Designing a minibinder for an archaeal DsrE family protein

The target is a DsrE family protein from Archaea, possibly a single domain of it.

Target sequence: MSCWILPKMEKSLHSQLRRFNNLREGIKMVKYTFLVCTEPYKYEAIDSMLNIAEAILKKGNEIRGFFFFGSGVYNIKRDINPGTTCRNIPERLEKFIMKHNIKAVGCSTWISMTGLKSECFIDGAYEEGLGDLSNWVSESEKLIVFGAGG

Its site centres on the strand from Lys142 to Phe146, flanked by loops and by helices carrying Ile52 and Val137. The binder has 71 residues.

Starting design: SLIIPFNLGGNLFRLDLTKNPKPNGLNIQFYSSSSDEDDDDDDEVIRELRKAAKKHGATLSIPKVSSSSDQ

Modelled complex:
Amino acid sequence: MSCWILPKMEKSLHSQLRRFNNLREGIKMVKYTFLVCTEPYKYEAIDSMLNIAEAILKKGNEIRGFFFFGSGVYNIKRDINPGTTCRNIPERLEKFIMKHNIKAVGCSTWISMTGLKSECFIDGAYEEGLGDLSNWVSESEKLIVFGAGG
Amino acid sequence: SLIIPFNLGGNLFRLDLTKNPKPNGLNIQFYSSSSDEDDDDDDEVIRELRKAAKKHGATLSIPKVSSSSDQ
Repeated sequence: MSCWILPKMEKSLHSQLRRFNNLREGIKMVKYTFLVCTEPYKYEAIDSMLNIAEAILKKGNEIRGFFFFGSGVYNIKRDINPGTTCRNIPERLEKFIMKHNIKAVGCSTWISMTGLKSECFIDGAYEEGLGDLSNWVSESEKLIVFGAGG
Repeated sequence: SLIIPFNLGGNLFRLDLTKNPKPNGLNIQFYSSSSDEDDDDDDEVIRELRKAAKKHGATLSIPKVSSSSDQ
């Protein structure tokens, strides 16, 4: 592993400092997985999740993906009509995952049980089983869960 | 009962997905594979997690990985 992989010629003082710190500390790219079990309009948790995700990416770390489980699968439904009008949570999520090339996956069992159709998904989202969540977590150093409190 | 064991950086965790709860409140959990936390990356993420929890009246749980054999 070599700190010479990054060219010195591309000097932005701030971004170069972050890259050098990561490389000098042994090429440590911290990988995060998010598990989201909360629905989109009750707690606005996705907005806070995306703020945290942005902070992760700004430090040069990686997001393996957002896995949606239970009621959380509604976060990837494009055409949510909640009765309150100002919420574009799925649209904000869509823009984030497209900008950063991050996977967004709904649990296929829960999508089947709710009758949610794949043509209603935001762009870039798809469904997979819990095996994907297990693989993502085993590849990650950090796991953040947005779930209901007991 | 839907309890799924996961391996996070060599540490075994259990996710309890038994209930899709009717939420009585938001709960945020942060799991970290490193028990030796001399990396400062976690401090900034935890700060953002604490801000989110305070903003939404959520509970924040940060389980420690001090011993993988306990619990």

All structures and outcomes here are computed, not measured in a lab. Each trial alters the running best, initially the starting design. Residues below are the binder's unless assigned to the target.

Trial 1. Does Asn7→Pro + Pro21→Ser + Asn24→Ser + Asn27→Thr bind better or worse than the running best? Prediction: about the same, so it is not kept. In the first strand, Pro7 settles against target Ser138, while loop residue 21 leaves target Ala148. Thr27 keeps its backbone hydrogen bond to target Gly147 but loses neighbouring packing.

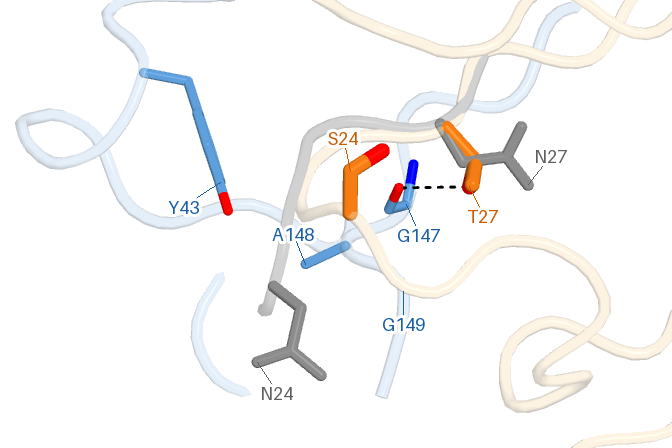
Asn27→Thr and Asn24→Ser near target Tyr43 and Gly147–Gly149, with old side chains gray, new ones orange and target residues blue. Only one of the repeated predictions is pictured each time, with dashes for its possible hydrogen bonds; the text counts only contacts that most of the models share.

Trial 2. Is Ile62→Leu an upgrade or a downgrade? Prediction: an upgrade, and the new running best. Neither side chain at this loop position holds a target contact, so the effect is probably indirect. Asn7 and Lys19 gain backbone hydrogen bonds to target Ser138 and Gly149 respectively, and Phe13 reaches target Leu143.

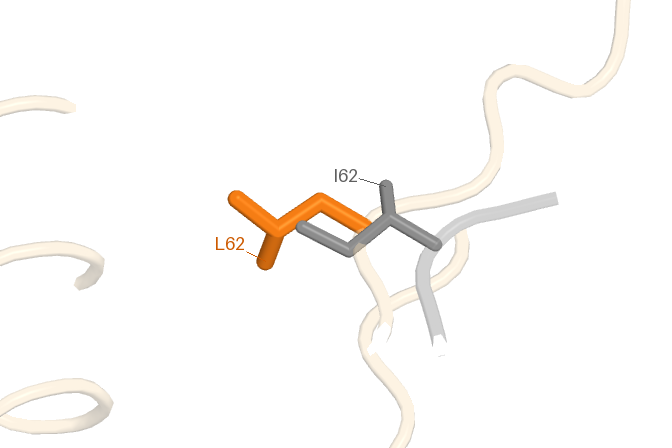
Ile62→Leu, with no target residue close enough to draw.

Trial 3. After Leu2→Ser + Asn24→Gly + Asp43→Glu + Ser61→Ile, is binding more or less avid? Prediction: more avid, and all four are carried forward. Residue 2 gives up target Phe69, and no new side chain makes steady contact. Elsewhere, Leu8 reaches target Leu143 and Asn20 engages target Gly147 and Ala148, though Lys19's bond goes. No single change can be credited.

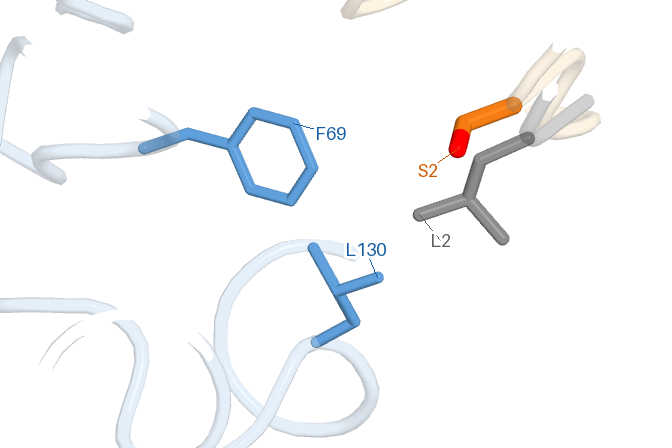
Leu2→Ser beside target Phe69 and Leu130.

Trial 4. Does Glu48→Arg bind better or worse? Prediction: much worse. This helix position still packs against target Ile52, adding target Ala55 and a hydrogen bond to target Asn51's backbone. However, Glu44 leaves target Lys59, and Leu26 loses its bond to target Tyr43. Positive charge near that lysine may be unwelcome.

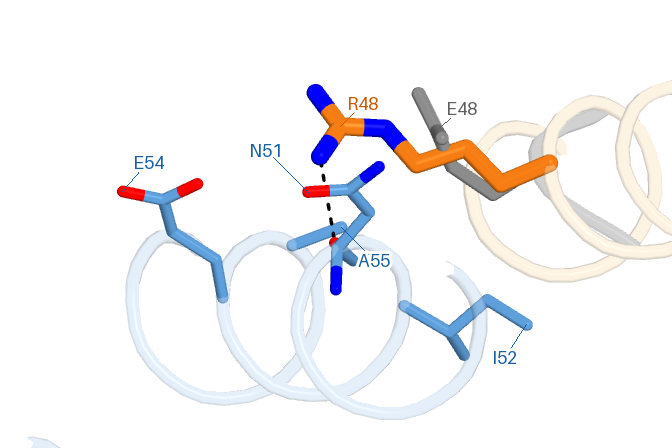
Glu48→Arg with target Asn51, Ile52, Glu54 and Ala55.

Trial 5. Is Leu8→Ile an upgrade or a downgrade? Prediction: a downgrade. In the first strand, Leu8 lies against target Val137 and Ser140–Leu143. Isoleucine loses target Ser140 and Lys142, and Asn7's backbone bond disappears. Branching nearer the backbone probably fits this hollow less well.

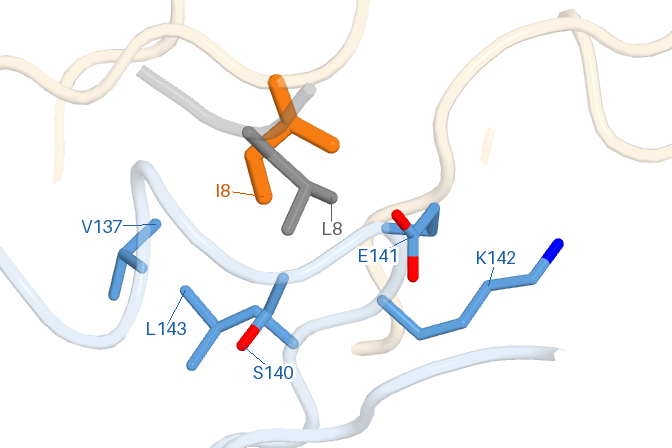
Leu8→Ile against target Val137 and Ser140–Leu143.

Trial 6. After Phe6→Leu + Thr18→Ser + Glu48→Arg + Ile61→Thr, is binding more or less avid? Prediction: less avid. Phe6 covers target Leu133, Ser134 and Val137, whereas the smaller leucine reaches only the valine. Arg48 repeats its earlier contacts, and Ser18 and Thr61 hold none. Arg48 is unfavorable alone, so Leu6's share is uncertain.

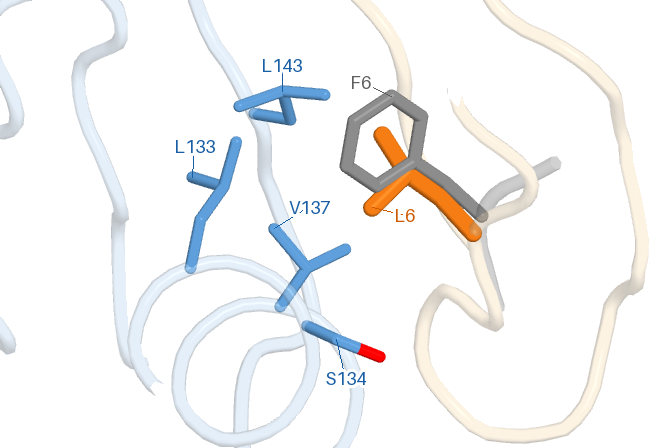
Phe6→Leu near target Leu133, Ser134, Val137 and Leu143, with the old binder overlaid on the new pose.

Trial 7. Does Phe6→His + Leu8→Ile + Asp41→Glu + Val45→Asn bind better or worse? Prediction: far worse. Residues 6 and 8 both leave target Val137, although His6 hydrogen-bonds to target Ser134. In the helix, residue 45 trades packing against target Tyr32 for a hydrogen bond. These polar contacts may be poor substitutes for hydrophobic burial.

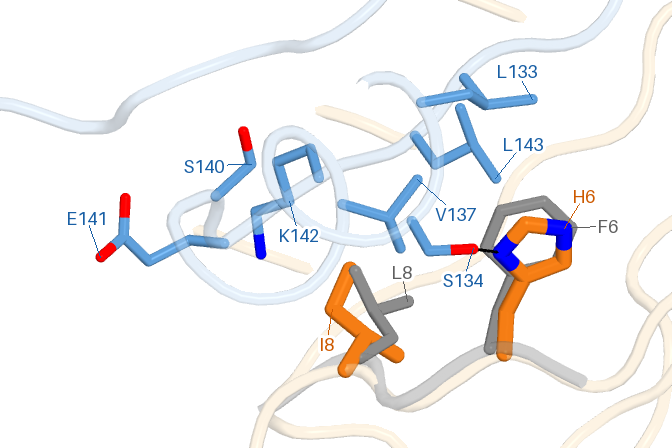
Leu8→Ile and Phe6→His near target Leu133, Ser134, Val137 and Ser140–Leu143.

Trial 8. Is Asn7→Phe + Leu15→Ala + Asn20→Phe + Asp39→Glu an upgrade or a downgrade? Prediction: a large downgrade. Phe7 loses the backbone bond to target Ser138. Phe20 packs along the target's Gly147–Gly149 loop but lacks asparagine's hydrogen bond to target Ala148. Ala15 and Glu39 make no steady contact. Either lost bond could contribute.

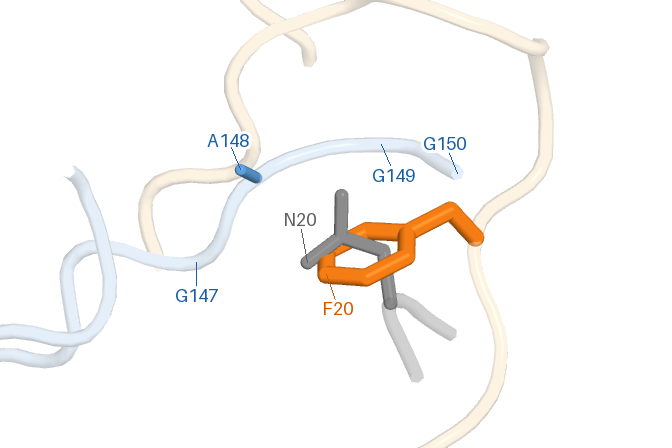
Asn20→Phe beside target Gly147–Gly150.

Trial 9. After Asn7→Glu, is binding more or less avid? Prediction: much less avid. Glu7 keeps the backbone bond to target Ser138 and adds packing there, so local contacts do not explain the drop. Elsewhere, Phe6 leaves target Ser134 and Phe13 leaves target Leu143, suggesting the strands sit differently.

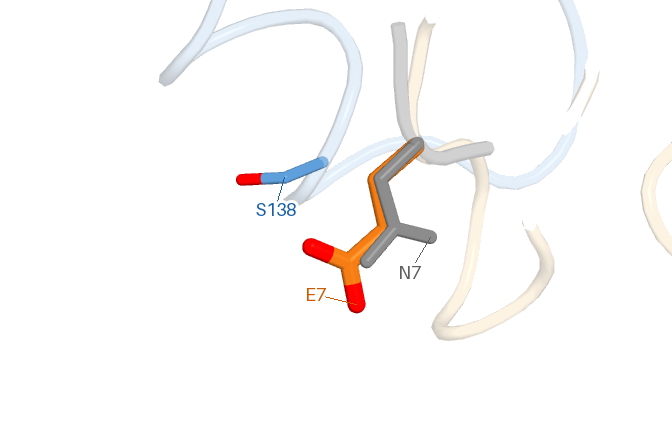
Asn7→Glu beside target Ser138.

Trial 10. Does Ser32→Thr bind better or worse? Prediction: about the same, and the running best stays. This third-strand position exchanges a hydrogen bond to target Lys142 for packing against it. The bond appears dispensable.

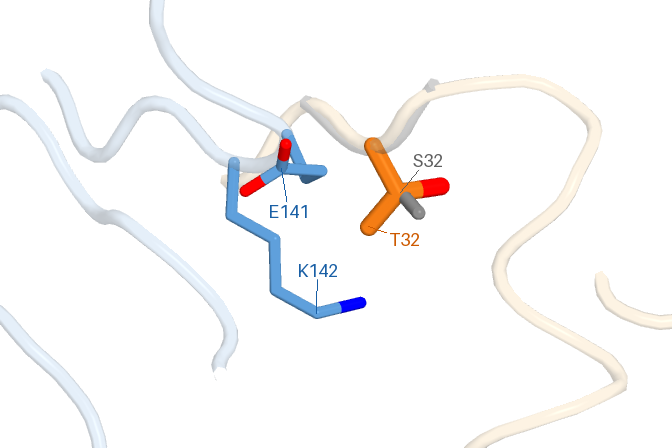
Ser32→Thr near target Glu141 and Lys142.

Trial 11. Is Pro21→Ala an upgrade or a downgrade? Prediction: a steep downgrade. Pro21 has no steady contact in the running best, and alanine only grazes the target, but neighbouring Asn20 loses its bond to target Ala148. Proline may brace the loop for that bond. Serine's tolerance here in trial 1 came with other changes, before the bond formed.

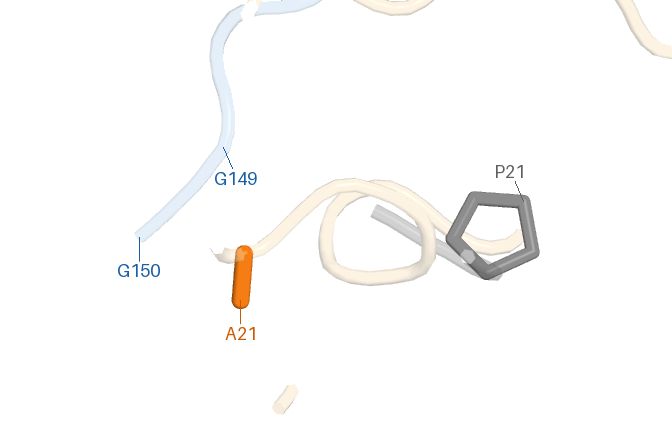
Pro21→Ala near target Gly149 and Gly150, with the old binder overlaid on the new pose.

Trial 12. After Ser32→Glu, is binding more or less avid? Prediction: apparently unchanged, so serine stays. A salt bridge replaces the hydrogen bond to target Lys142. Asp42 already pairs with that lysine, so a second acid may add little.

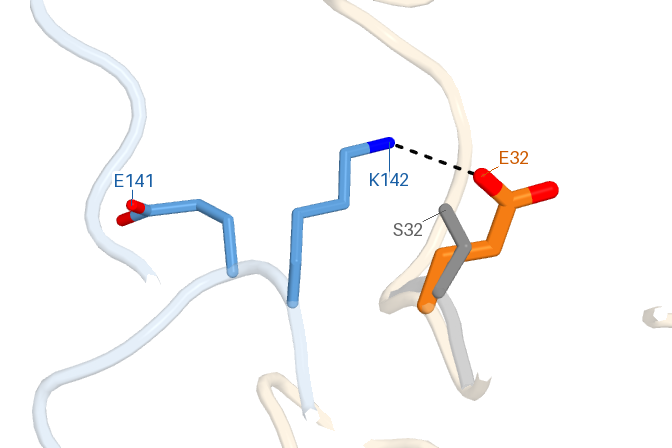
Ser32→Glu near target Glu141 and Lys142.

Trial 13. Does Asp42→Leu bind better or worse? Prediction: worse. The helix loses its salt bridge to target Lys142, and leucine merely brushes that residue and target Tyr32. Charge pairing seems more useful here than hydrophobic bulk.

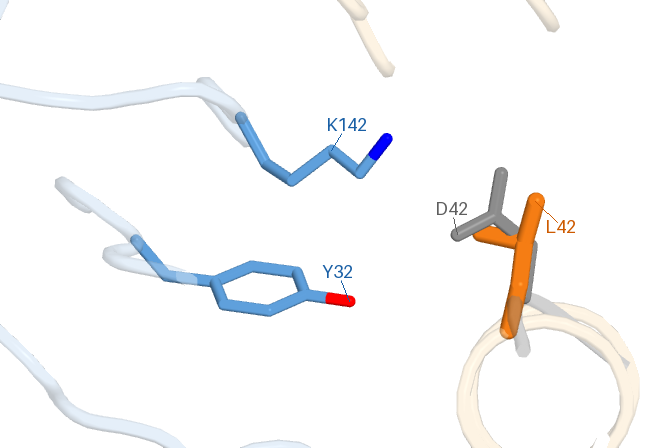
Asp42→Leu near target Tyr32 and Lys142.

Trial 14. Is Asp70→Ser an upgrade or a downgrade? Prediction: a sideways move, not kept. Neither residue engages the target from this tail position. Glu44 leaves target Lys59, so losing that contact alone probably cannot explain trial 4.

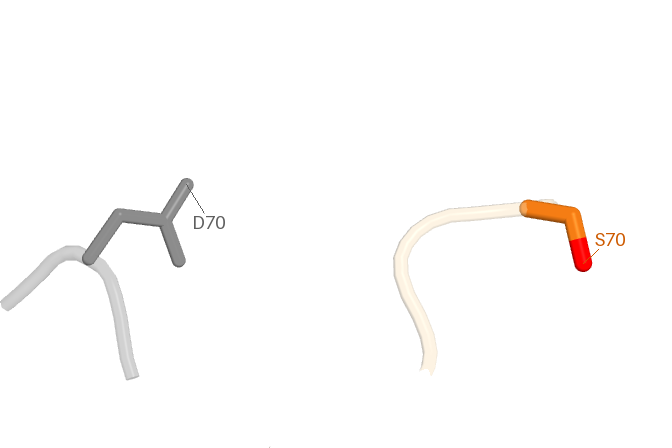
Asp70→Ser, with the old binder overlaid on the new pose and no target residue close enough to draw.

Trial 15. After Asn7→Tyr + Leu8→Phe + Lys19→Ser + Asn27→Thr, is binding more or less avid? Prediction: far less avid. Tyr7 loses the backbone bond to target Ser138, and Phe8 keeps only target Val137 and Leu143. Ser19 makes no steady contact, while Thr27 retains its backbone bond. Two adjacent rings may unseat the first strand, though neither is tested alone.

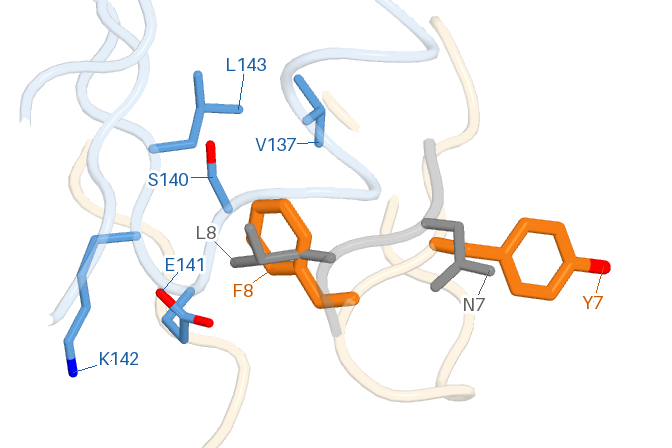
Leu8→Phe and Asn7→Tyr near target Val137 and Ser140–Leu143.

Trial 16. Does Ser32→His bind better or worse? Prediction: about the same, and it is set aside. Histidine packs against target Lys142 in place of serine's hydrogen bond. Asn7's backbone bond also goes, so that bond alone seems not to be decisive.

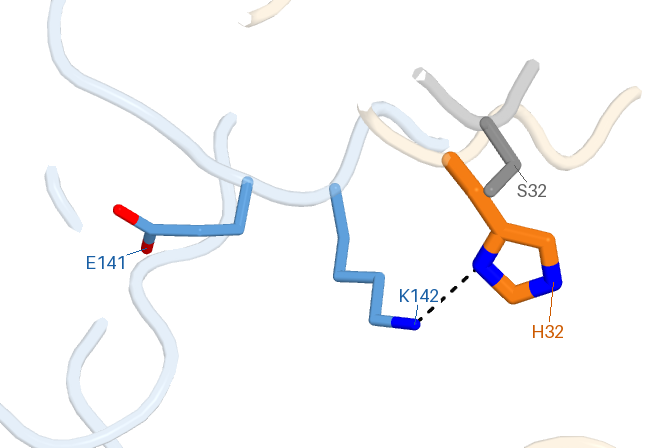
Ser32→His near target Glu141 and Lys142.

Trial 17. Is Asn27→Leu an upgrade or a downgrade? Prediction: a large downgrade. The third strand keeps its backbone bond to target Gly147, but Phe6 slips from target Leu133 and Ser134, and Phe13 leaves target Leu143. Local contacts give no clear cause. Since threonine is tolerated in trial 1, a small polar side chain may suit this position.

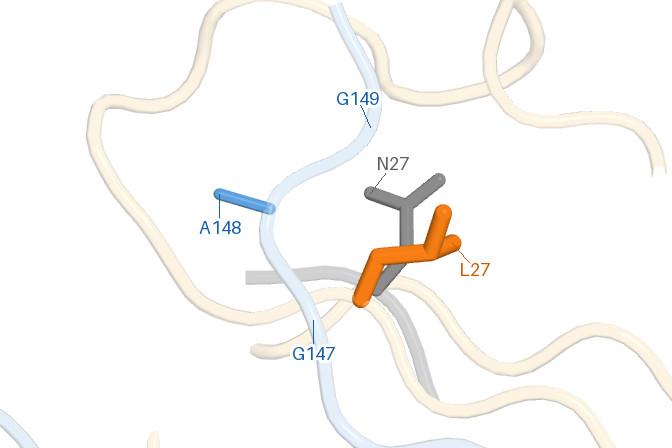
Asn27→Leu beside target Gly147–Gly149.

Trial 18. After Ser33→Ala, is binding more or less avid? Prediction: apparently neither, so serine remains. This loop residue keeps its packing and backbone hydrogen bond with target Glu141, neither of which seems to need the hydroxyl.

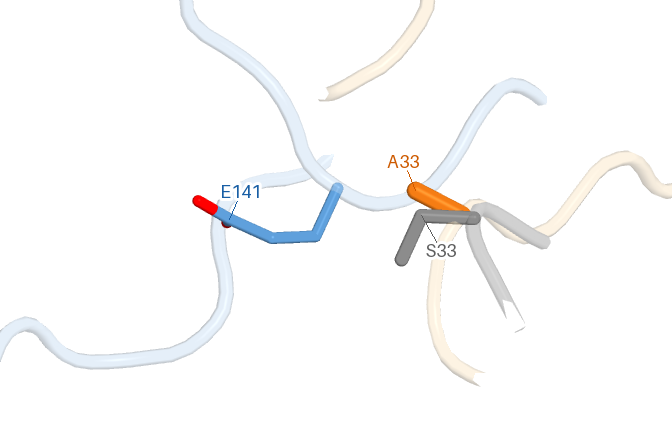
Ser33→Ala beside target Glu141.

Trial 19. Does Leu8→Asn + Tyr31→Val + Ser32→Gly + Glu37→Gln bind better or worse? Prediction: much worse. The binder shifts on the target, and Asn8 replaces leucine's broad packing with hydrogen bonds to the target backbone. Val31 keeps its strand pairing but loses the ring's packing on target Leu143 and Val145, while Gly32 barely reaches the target. Lost hydrophobic cover is a plausible cause, though no change is isolated.

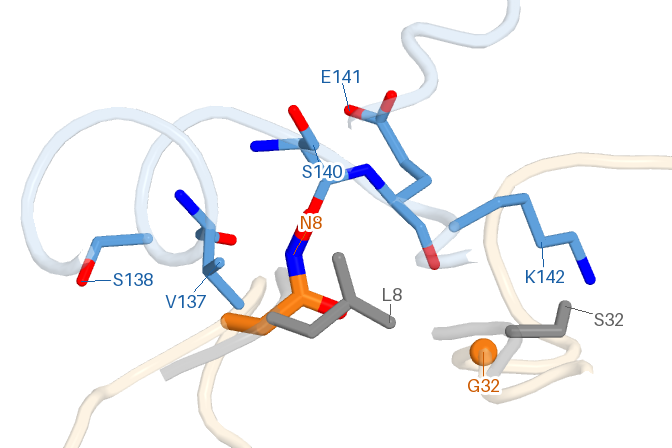
Leu8→Asn and Ser32→Gly near target Val137, Ser138 and Ser140–Lys142, with the old binder overlaid on the new pose.

The best design overall comes from trial 3 and carries Leu2→Ser + Asn24→Gly + Asp43→Glu + Ser61→Ile + Ile62→Leu. It is predicted to bind far better than the starting design, with a confidently modelled interface.

Final design: SSIIPFNLGGNLFRLDLTKNPKPGGLNIQFYSSSSDEDDDDDEEVIRELRKAAKKHGATLILPKVSSSSDQ

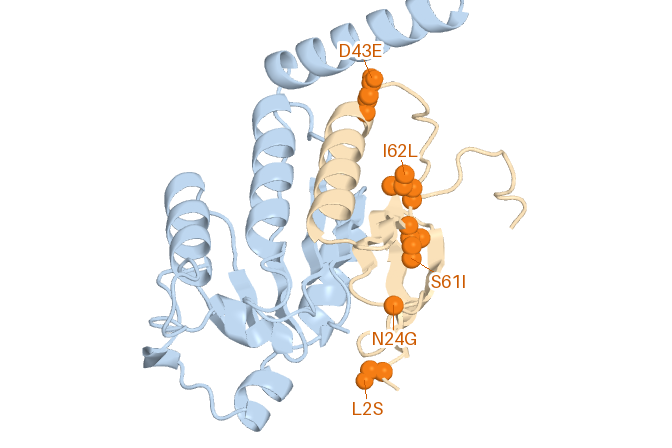
The final complex, with the target pale blue, the binder pale orange and side chains that differ from the start as orange spheres.

The predictions favor a binder whose residues 27, 29, 31 and 33 pair backbone to backbone with the target's Glu141–Gly147 stretch. Hydrophobic side chains surround that pairing: Phe6 and Leu8 on target Val137, Ile28 on target Phe146, Phe30 and Leu49 on target Ile144, and Tyr31 on target Leu143 and Val145. Of these, only Leu8 is tested alone, and even isoleucine falls short of it.

They also favor an acid at 42 facing target Lys142, asparagine at 7 and 27, and Pro21 beside the hydrogen-bonding Asn20. Positions 32, 33 and 70 tolerate the substitutions tried, and the gains come from positions that end up without steady target contact. The predictions argue against arginine at 48, glutamate at 7, leucine at 27 or 42 and, less certainly, trading hydrophobic packing for polar contacts.